# Designing an antibody Fv against the protein activator of EIF2AK2

The target was the protein activator of interferon-induced protein kinase EIF2AK2: MQSTPFSGFCSLGKMITAKPGKTPIQVLHEYGMKTKNIPVYECERSDVQIHVPTFTFRVTVGDITCTGEGTSKKLAKHRAAEAAIHILKANASI

The starting Fv, numbered sequentially along each chain: VH: QVQLVQSGAEVRKPGASVKVSCKASGDPLSVHAVSWVRQAPGQGLEWMGGIFAFFGEINYAQAFQGRVTITANESTSTAYMELSSLRSEDTAIYYCARVDLEVIALAYWGAGTLVTVSS VL: DIQMTQSPSTLSASIGDRVTITCRASEGFEKYFAWYQQKPGKAPKLLIYKASNLQSGAPSRFSGSGSGTDFTLTISSLQPDDFATYYCQQRYRGRVTFGGGTKLEIK

The two are predicted to dock like this:
């Protein structure tokens, strides 16, 4: 089974404000380098089933900690980075 | 050590505009959210808007939408707030303040810039 | 924008008193709530961040609590240096709102 792709869609407004030509992981890394708060990624959960693996990654940047889930490590990291960027922009994730 | 140095006091007539600057030392200004907060004599704190230049984010308080413009110059580590169509009620001390990543609060404040609007 | 109702607007108290100031937000956001102290002629100073964390250099007699929409600043034993105006503040979706302030005066 292949999960419905998130398609990278958050909201149209947030996609418009993303840095052109860079992934969320790259953006967060650049931010971390400039602030001396290098993002740290940790795999929290790896639920491997025969047909649908699920990965959960946690990213920490300064005092901000976010998680992302995906069917691949890359996708899970991507989603964790997106969440962290959202919080850094001071948009609450309630 | 972070310091926010603001431009000097300004006097303006009603209908004019004023532009206040805020120069940061330490980390690049663009990687922190910077807010502008004013305080009229004897009154409380009023948030005007803020900028997070690294992400290209600018937000204005509803009361100031259309009259306030907030910008930043990364090369000089300076933020600016311009308020147009000034009225006597705009007489206030204008502060810049910077968010700290660790606390997500306005941890650093400039000393303030007095703007006086009088005929 | 979120509205912040801070009470009381003025509080008279004596040295040694336990003082409580409250703030109610029209909408709740737990993580980015702060308290500031301001003395006449000075810029505000951060006192409490994330509702309950004491800023470095702030006296331990200050504490913050609360969640959701209701937040409290407490001074356990009032000192002369504590007579000032206090502001609560919430940050939500990149927007900031301050409470109306509480002027703490000597009784």

All structures and binding outcomes here were computed, not measured.

## 1. Heavy-chain Phe55 and light-chain Gly28

The first candidate changed heavy-chain Phe55 to Gly and light-chain Gly28 to Glu. Phe55, in CDR-H2, lay against the target's helical residues Tyr31, Ile85, Leu88 and Lys89, while Gly28 had no stable contact. Predicted affinity after these mutations stood far below that of the running best, still the starting design. No reliable pose emerged. Stripping a ring from a largely hydrophobic patch was the likelier cause, though neither mutation was tested alone.

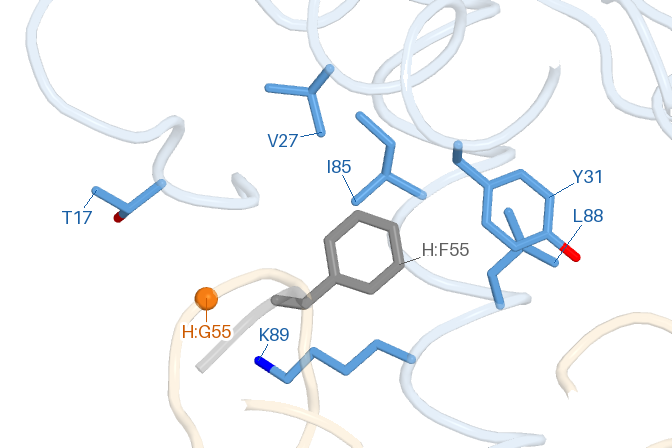
Heavy-chain Phe55 to Gly, with the old side chain gray, the new residue orange and target residues, including Tyr31, Ile85, Leu88 and Lys89, blue. Here and below, any dashes link polar atoms that lie close in one sampled model; only those that persist from model to model count as bonds in the text.

## 2. Heavy-chain Val31

Heavy-chain Val31 to Trp replaced a CDR-H1 residue that touched target Tyr31, Lys34 and Thr35 and hydrogen-bonded to Tyr31 through its backbone. Checked in silico, it looked like a major downgrade. The complex could not be modelled with confidence, perhaps because an indole was too bulky so close to the helix.

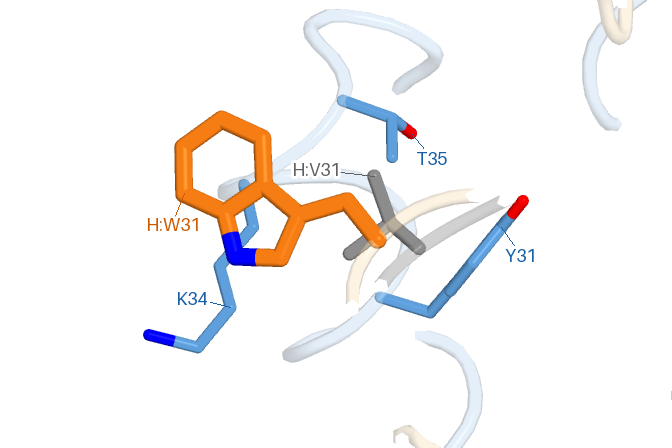
Heavy-chain Val31 to Trp beside target Tyr31, Lys34 and Thr35.

## 3. Heavy-chain Phe54 and light-chain Phe29 and Tyr92

This candidate combined heavy-chain Phe54 to Arg with light-chain Phe29 to Trp and Tyr92 to Asp. Only Phe54 had steady contacts, resting against target Lys19, Glu30, Tyr31 and Lys34, with a backbone hydrogen bond to Lys19. The prediction flagged a possible large loss of affinity. The pose became uncertain. Arginine may have been repelled by the two lysines, or the light-chain mutations may have unsettled their loops.

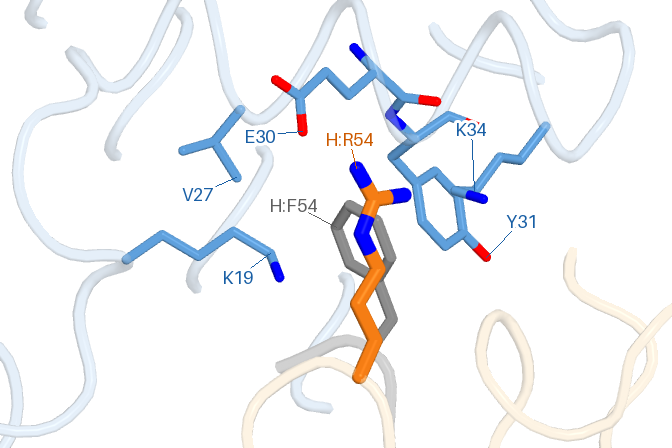
Heavy-chain Phe54 to Arg, laid onto the earlier pose, near target Lys19, Glu30, Tyr31 and Lys34.

## 4. Heavy-chain Glu102 and Ile104 and light-chain Gly94

Heavy-chain Glu102 to Arg and Ile104 to Leu, both in CDR-H3, came with light-chain Gly94 to Lys. Glu102 sat near the like-charged target Asp63, Ile104 grazed target Ile64, and Gly94 shared a backbone hydrogen bond with target Ala90. Introducing the three increased predicted affinity, and all were carried forward.

The pose shifted. Arg102 formed a salt bridge with Asp63, Leu104 met target Asn91, and Lys94 held no steady contact. Turning repulsion into attraction plausibly helped, but the credit could not be divided.

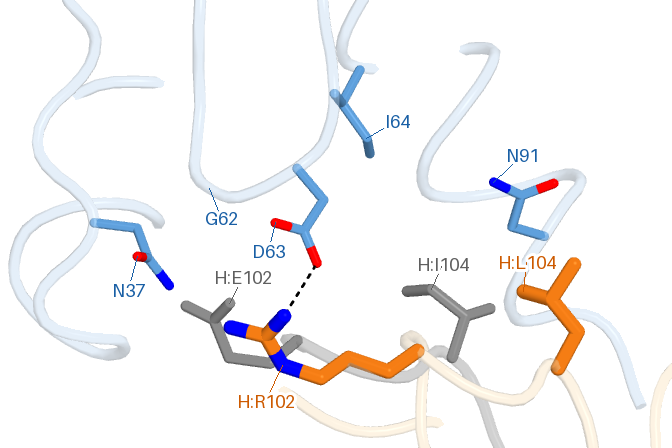
Heavy-chain Ile104 to Leu and Glu102 to Arg near target Asp63, Ile64 and Asn91.

## 5. Light-chain Phe29

Light-chain Phe29 to Asp altered a CDR-L1 residue with no lasting target contact. With it, the binder likely ranked above the running best in affinity, and the mutation was kept. Asp29 made no contact either. Light-chain Arg91 gained a hydrogen bond to the target's Asn91 backbone, while heavy-chain Val31 lost its bond to target Tyr31. The benefit was presumably indirect.

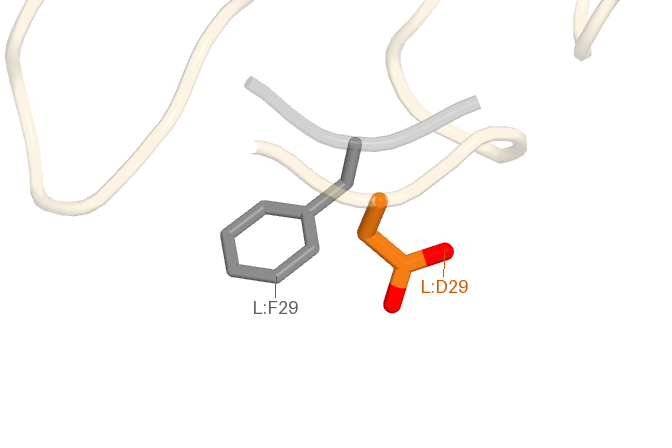
Light-chain Phe29 to Asp, with no target residue close enough to draw.

## 6. Heavy-chain His32

Heavy-chain His32 to Tyr changed a CDR-H1 residue that did not engage the target. Modelled affinity afterwards stood below that of the running best. Tyr32 also stayed clear of the target, but the previous exchange reversed: heavy-chain Val31 regained its hydrogen bond and light-chain Arg91 lost the one to target Asn91. The larger ring may have nudged the binder's fit.

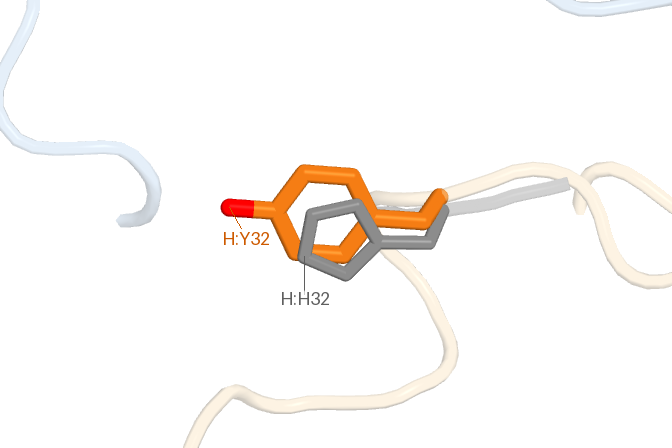
Heavy-chain His32 to Tyr, with no target residue in drawing range.

## 7. Heavy-chain Ser30, Phe52 and Phe54

The heavy-chain mutations were Ser30 to Asp, Phe52 to Lys and Phe54 to Leu. Ser30 had no steady partner, Phe52 touched target Tyr31 and Ala92, and Phe54 touched target Lys19, Glu30, Tyr31 and Lys34. In silico, the set looked like a severe downgrade. No dependable pose remained. Removing two rings around Tyr31 while adding a charge there may have been too disruptive.

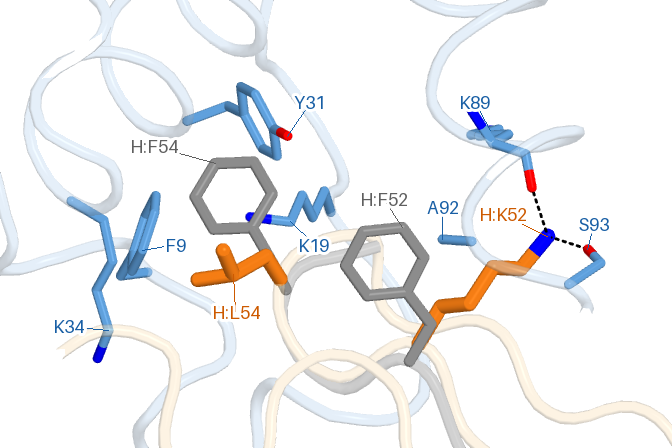
Heavy-chain Phe54 to Leu and Phe52 to Lys near target Lys19, Tyr31, Lys34 and Ala92.

## 8. Light-chain Phe33

Light-chain Phe33 to Leu replaced another CDR-L1 residue without a stable contact. The model flagged a possible affinity loss. Leu33 did not reach the target. Light-chain Tyr32 gained a hydrogen bond to target Ala90, but light-chain Arg91 lost its bond to target Asn91, and heavy-chain Trp47 no longer leaned on target Ile94. Phe33 may have supported the loops from behind.

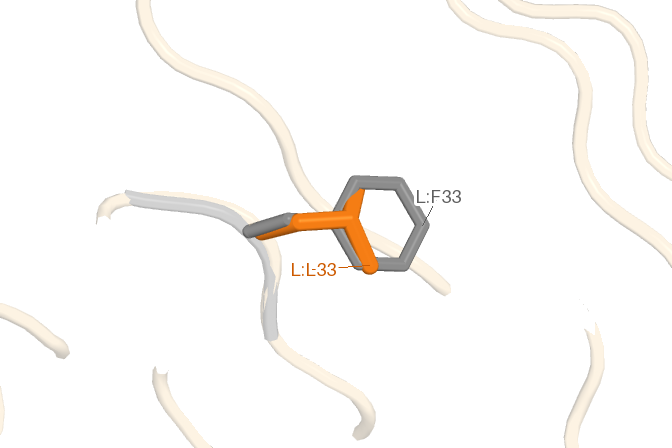
Light-chain Phe33 to Leu, with the old binder laid onto the new pose and no target residue close enough to draw.

## 9. Heavy-chain Ala33, Ser35 and Glu57

This candidate changed heavy-chain Ala33 to Phe, Ser35 to Met and Glu57 to Gln. Ala33 touched target Ala92, Ser35 hydrogen-bonded to the backbone of target Ile94, and Glu57 formed a salt bridge with target Lys89. Introducing them sharply decreased predicted affinity.

Phe33 spread over target Ala92, Ser93 and Ile94, Met35 touched Ile94, and Gln57 hydrogen-bonded to Ser93. However, the Ser35 bond and the salt bridge were gone. Extra bulk apparently did not make up for those polar interactions.

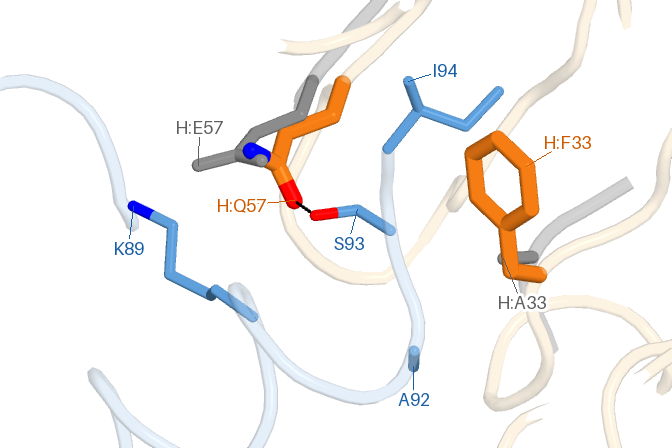
Heavy-chain Glu57 to Gln and Ala33 to Phe beside target Lys89, Ala92, Ser93 and Ile94.

## 10. Light-chain Arg93

Light-chain Arg93 to Lys changed a CDR-L3 residue with no regular partner on the target. With it, the binder was expected to rank alongside the running best, which stayed in place. Lys93 preserved the charge and likewise made no contact, which probably explained the tolerance, although light-chain Val96 slipped off target Ile94.

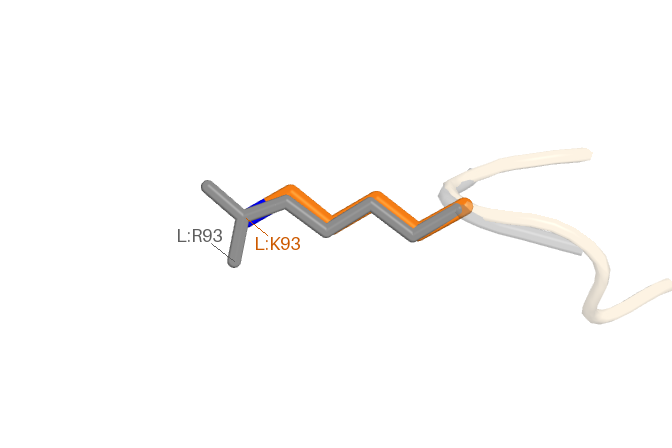
Light-chain Arg93 to Lys, with no target residue near enough to show.

## 11. Heavy-chain Val31 and Phe54

Heavy-chain Val31 to Asn was paired with Phe54 to Asn. Both old residues touched target Tyr31 and Lys34, with Val31 also reaching Thr35 and Phe54 reaching Lys19 and Glu30. Predicted affinity stood about level with that of the running best, and the pair was not kept.

In a shifted pose, Asn31 still touched Lys34 and Thr35 and made a backbone hydrogen bond to Tyr31. Asn54 touched Tyr31 and hydrogen-bonded to Lys34. Polar bonds may have offset the lost packing, so a ring at position 54 was not indispensable.

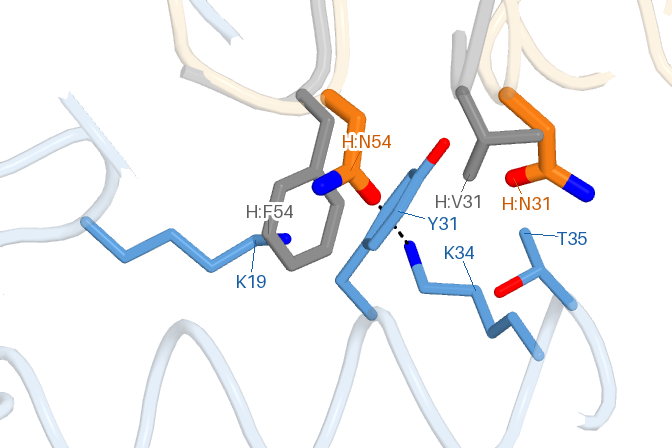
Heavy-chain Phe54 to Asn and Val31 to Asn, with the old binder laid onto the new pose, near target Lys19, Tyr31, Lys34 and Thr35.

## 12. Light-chain Arg91 and Val96

Light-chain Arg91 to Lys and Val96 to Leu both fell in CDR-L3. Arg91 hydrogen-bonded to the backbone of target Ala90, Asn91 and Ser93 and lay against Ser93 and Ile94, while Val96 touched Ile94. The computed result looked like a downgrade. Lys91 retained the hydrogen bonds but lost the packing against Ser93, and Leu96 still met Ile94. Such small differences left the loss largely unexplained.

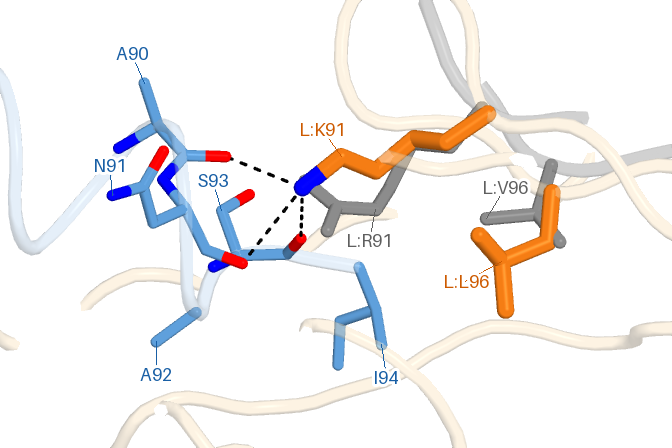
Light-chain Arg91 to Lys and Val96 to Leu beside target Ala90 through Ile94.

## 13. Heavy-chain Val99

Heavy-chain Val99 to Ile enlarged a CDR-H3 residue that touched target Ile94. The prediction flagged it as possibly neutral for affinity, and it was not carried forward. Ile99 kept the same contact, suggesting room for an extra carbon but little reward for it.

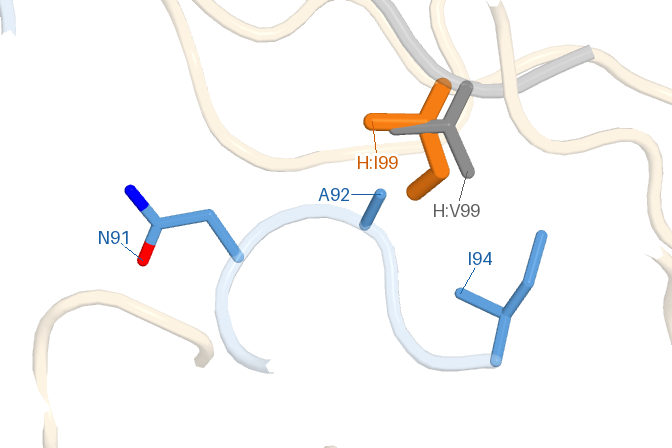
Heavy-chain Val99 to Ile near target Asn91, Ala92 and Ile94.

## 14. Heavy-chain Val103 and light-chain Glu30

Heavy-chain Val103 to Leu came with light-chain Glu30 to Ser. Neither old residue had a steady target contact. Introducing the pair increased modelled affinity, and this candidate became the running best.

The new residues made no steady contact either. Instead, heavy-chain Leu104 and light-chain Tyr32 closed on target Ile94, and heavy-chain Phe52 reached target Leu88. Better hydrophobic packing may have outweighed the contacts lost at target Asn91 and Ala92.

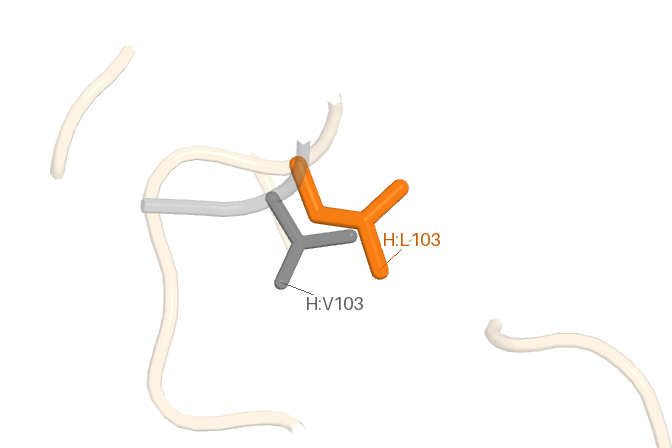
Heavy-chain Val103 to Leu, with no target residue close enough to draw.

## 15. Heavy-chain Phe52 and Arg102

The heavy-chain mutations were Phe52 to His and Arg102 to Leu. Phe52 rested against target Tyr31 and Leu88, while Arg102 by now only brushed target Asp63. With both, the binder likely ranked far below the running best in affinity.

His52 touched only target Ala92, and Leu102 lay against Asp63 with no charge to complement it. Heavy-chain Phe55 also lost target Val27 and Ile85. A more polar ring probably suited this hydrophobic patch poorly, though Leu102 could have contributed.

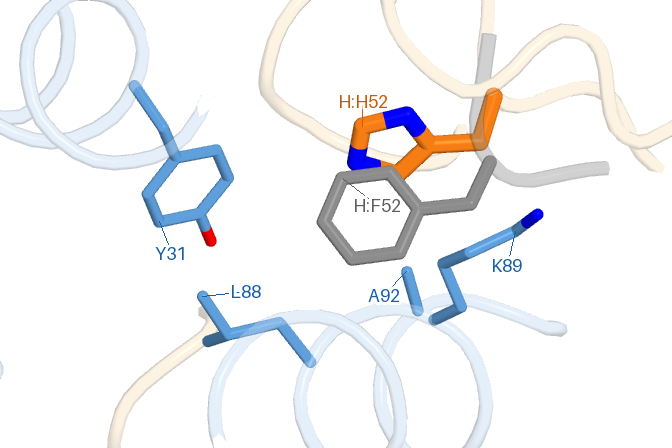
Heavy-chain Phe52 to His near target Tyr31, Leu88, Lys89 and Ala92.

## 16. Light-chain Val96

Light-chain Val96 to Ile added one carbon to a residue touching target Ser93 and Ile94. Computed affinity afterwards stood far below that of the running best. Ile96 retained only the Ile94 contact. Heavy-chain Trp47 lost its hydrogen bond to Ile94, and heavy-chain Leu104 lost its packing there. The site seemed too tight for anything larger than valine, consistent with the earlier candidate carrying leucine.

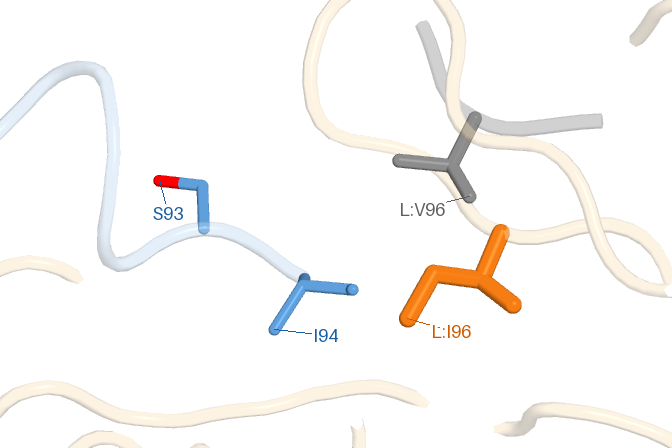
Light-chain Val96 to Ile beside target Ser93 and Ile94.

## 17. Heavy-chain Arg102, Leu104 and Leu106

This candidate changed heavy-chain Arg102 to Leu, Leu104 to Ile and Leu106 to Ala. Arg102 skimmed target Asp63, and both leucines pressed against target Ile94. Checked in silico, it looked like a large downgrade. Leu102 remained marginal, Ile104 moved to target Asn91, and Ala106 scarcely reached Ile94. Opening the hydrophobic pocket around Ile94 was a plausible cause, as was losing the arginine.

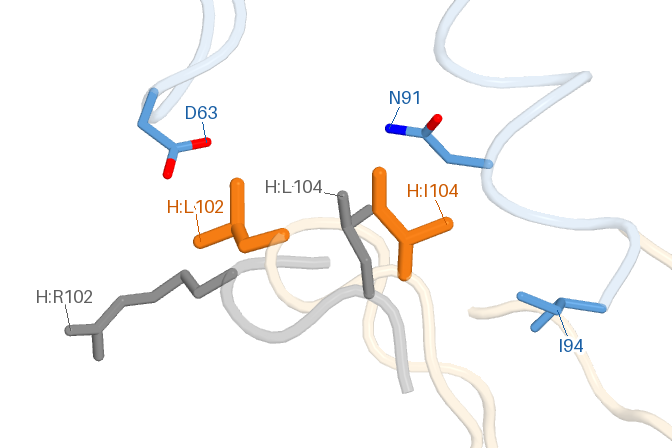
Heavy-chain Arg102 to Leu and Leu104 to Ile near target Asp63, Asn91 and Ile94.

## 18. Heavy-chain Ala33 and Leu104

Heavy-chain Ala33 to Ser accompanied Leu104 to Ile. Ala33 touched target Asn91, and Leu104 touched target Ile94. The model flagged probably no change in affinity, and the running best stood. Ile104 again moved to Asn91, while Ser33 hydrogen-bonded to the backbone of target Ala92. Either that bond compensated, or Ile104 had contributed little to the previous candidate's loss.

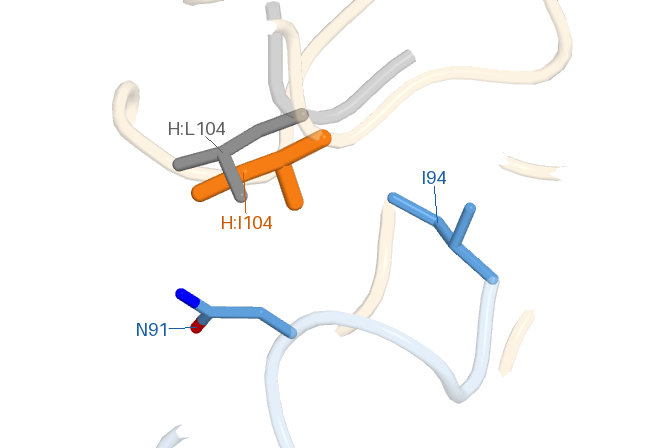
Heavy-chain Leu104 to Ile near target Asn91 and Ile94.

## The final design and what the target wants

The best design overall was candidate 14: VH: QVQLVQSGAEVRKPGASVKVSCKASGDPLSVHAVSWVRQAPGQGLEWMGGIFAFFGEINYAQAFQGRVTITANESTSTAYMELSSLRSEDTAIYYCARVDLRLLALAYWGAGTLVTVSS VL: DIQMTQSPSTLSASIGDRVTITCRASEGDSKYFAWYQQKPGKAPKLLIYKASNLQSGAPSRFSGSGSGTDFTLTISSLQPDDFATYYCQQRYRKRVTFGGGTKLEIK

It carried heavy-chain Glu102 to Arg, Val103 to Leu and Ile104 to Leu, plus light-chain Phe29 to Asp, Glu30 to Ser and Gly94 to Lys. Its modelled interface was confident, and it was predicted to bind far better than the starting design.

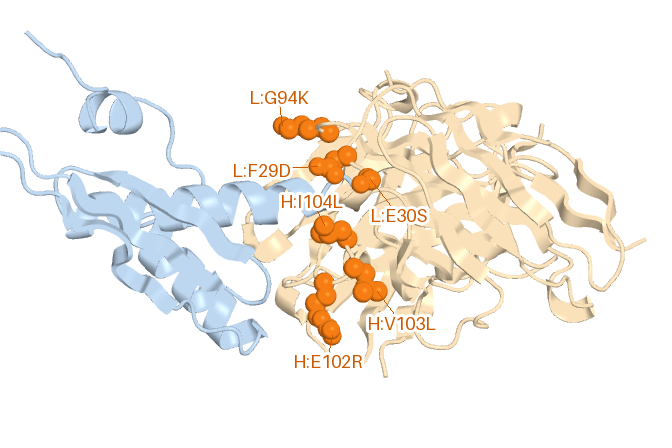
The final complex, with the target pale blue, the binder pale orange and side chains that differ from the start as orange spheres.

The predictions favored a grip on two target regions. The helical patch around Tyr31, Ile85 and Leu88 suited phenylalanines at heavy-chain 52 and 55, with heavy-chain Glu57 beside target Lys89. At its edge, heavy-chain Val31 and Phe54 could both give way to asparagine.

The target's terminal Ile94 suited a snug pocket of heavy-chain Val99, Leu104 and Leu106 and light-chain Tyr32 and Val96. Heavy-chain Ser35, Trp47 and Asn59 and light-chain Arg91 and Lys94 supplied hydrogen bonds along the target's tail. Near target Asp63, designs with arginine at heavy-chain 102 fared best, although the salt bridge did not persist and that mutation was never isolated.

The predictions argued against tryptophan at heavy-chain 31, anything larger than valine at light-chain 96, and combinations that removed the rings at heavy-chain 52 or 55 or gave up the polar anchors. They also favored care with residues just behind the interface, where mutations moved predicted affinity in both directions without touching the target.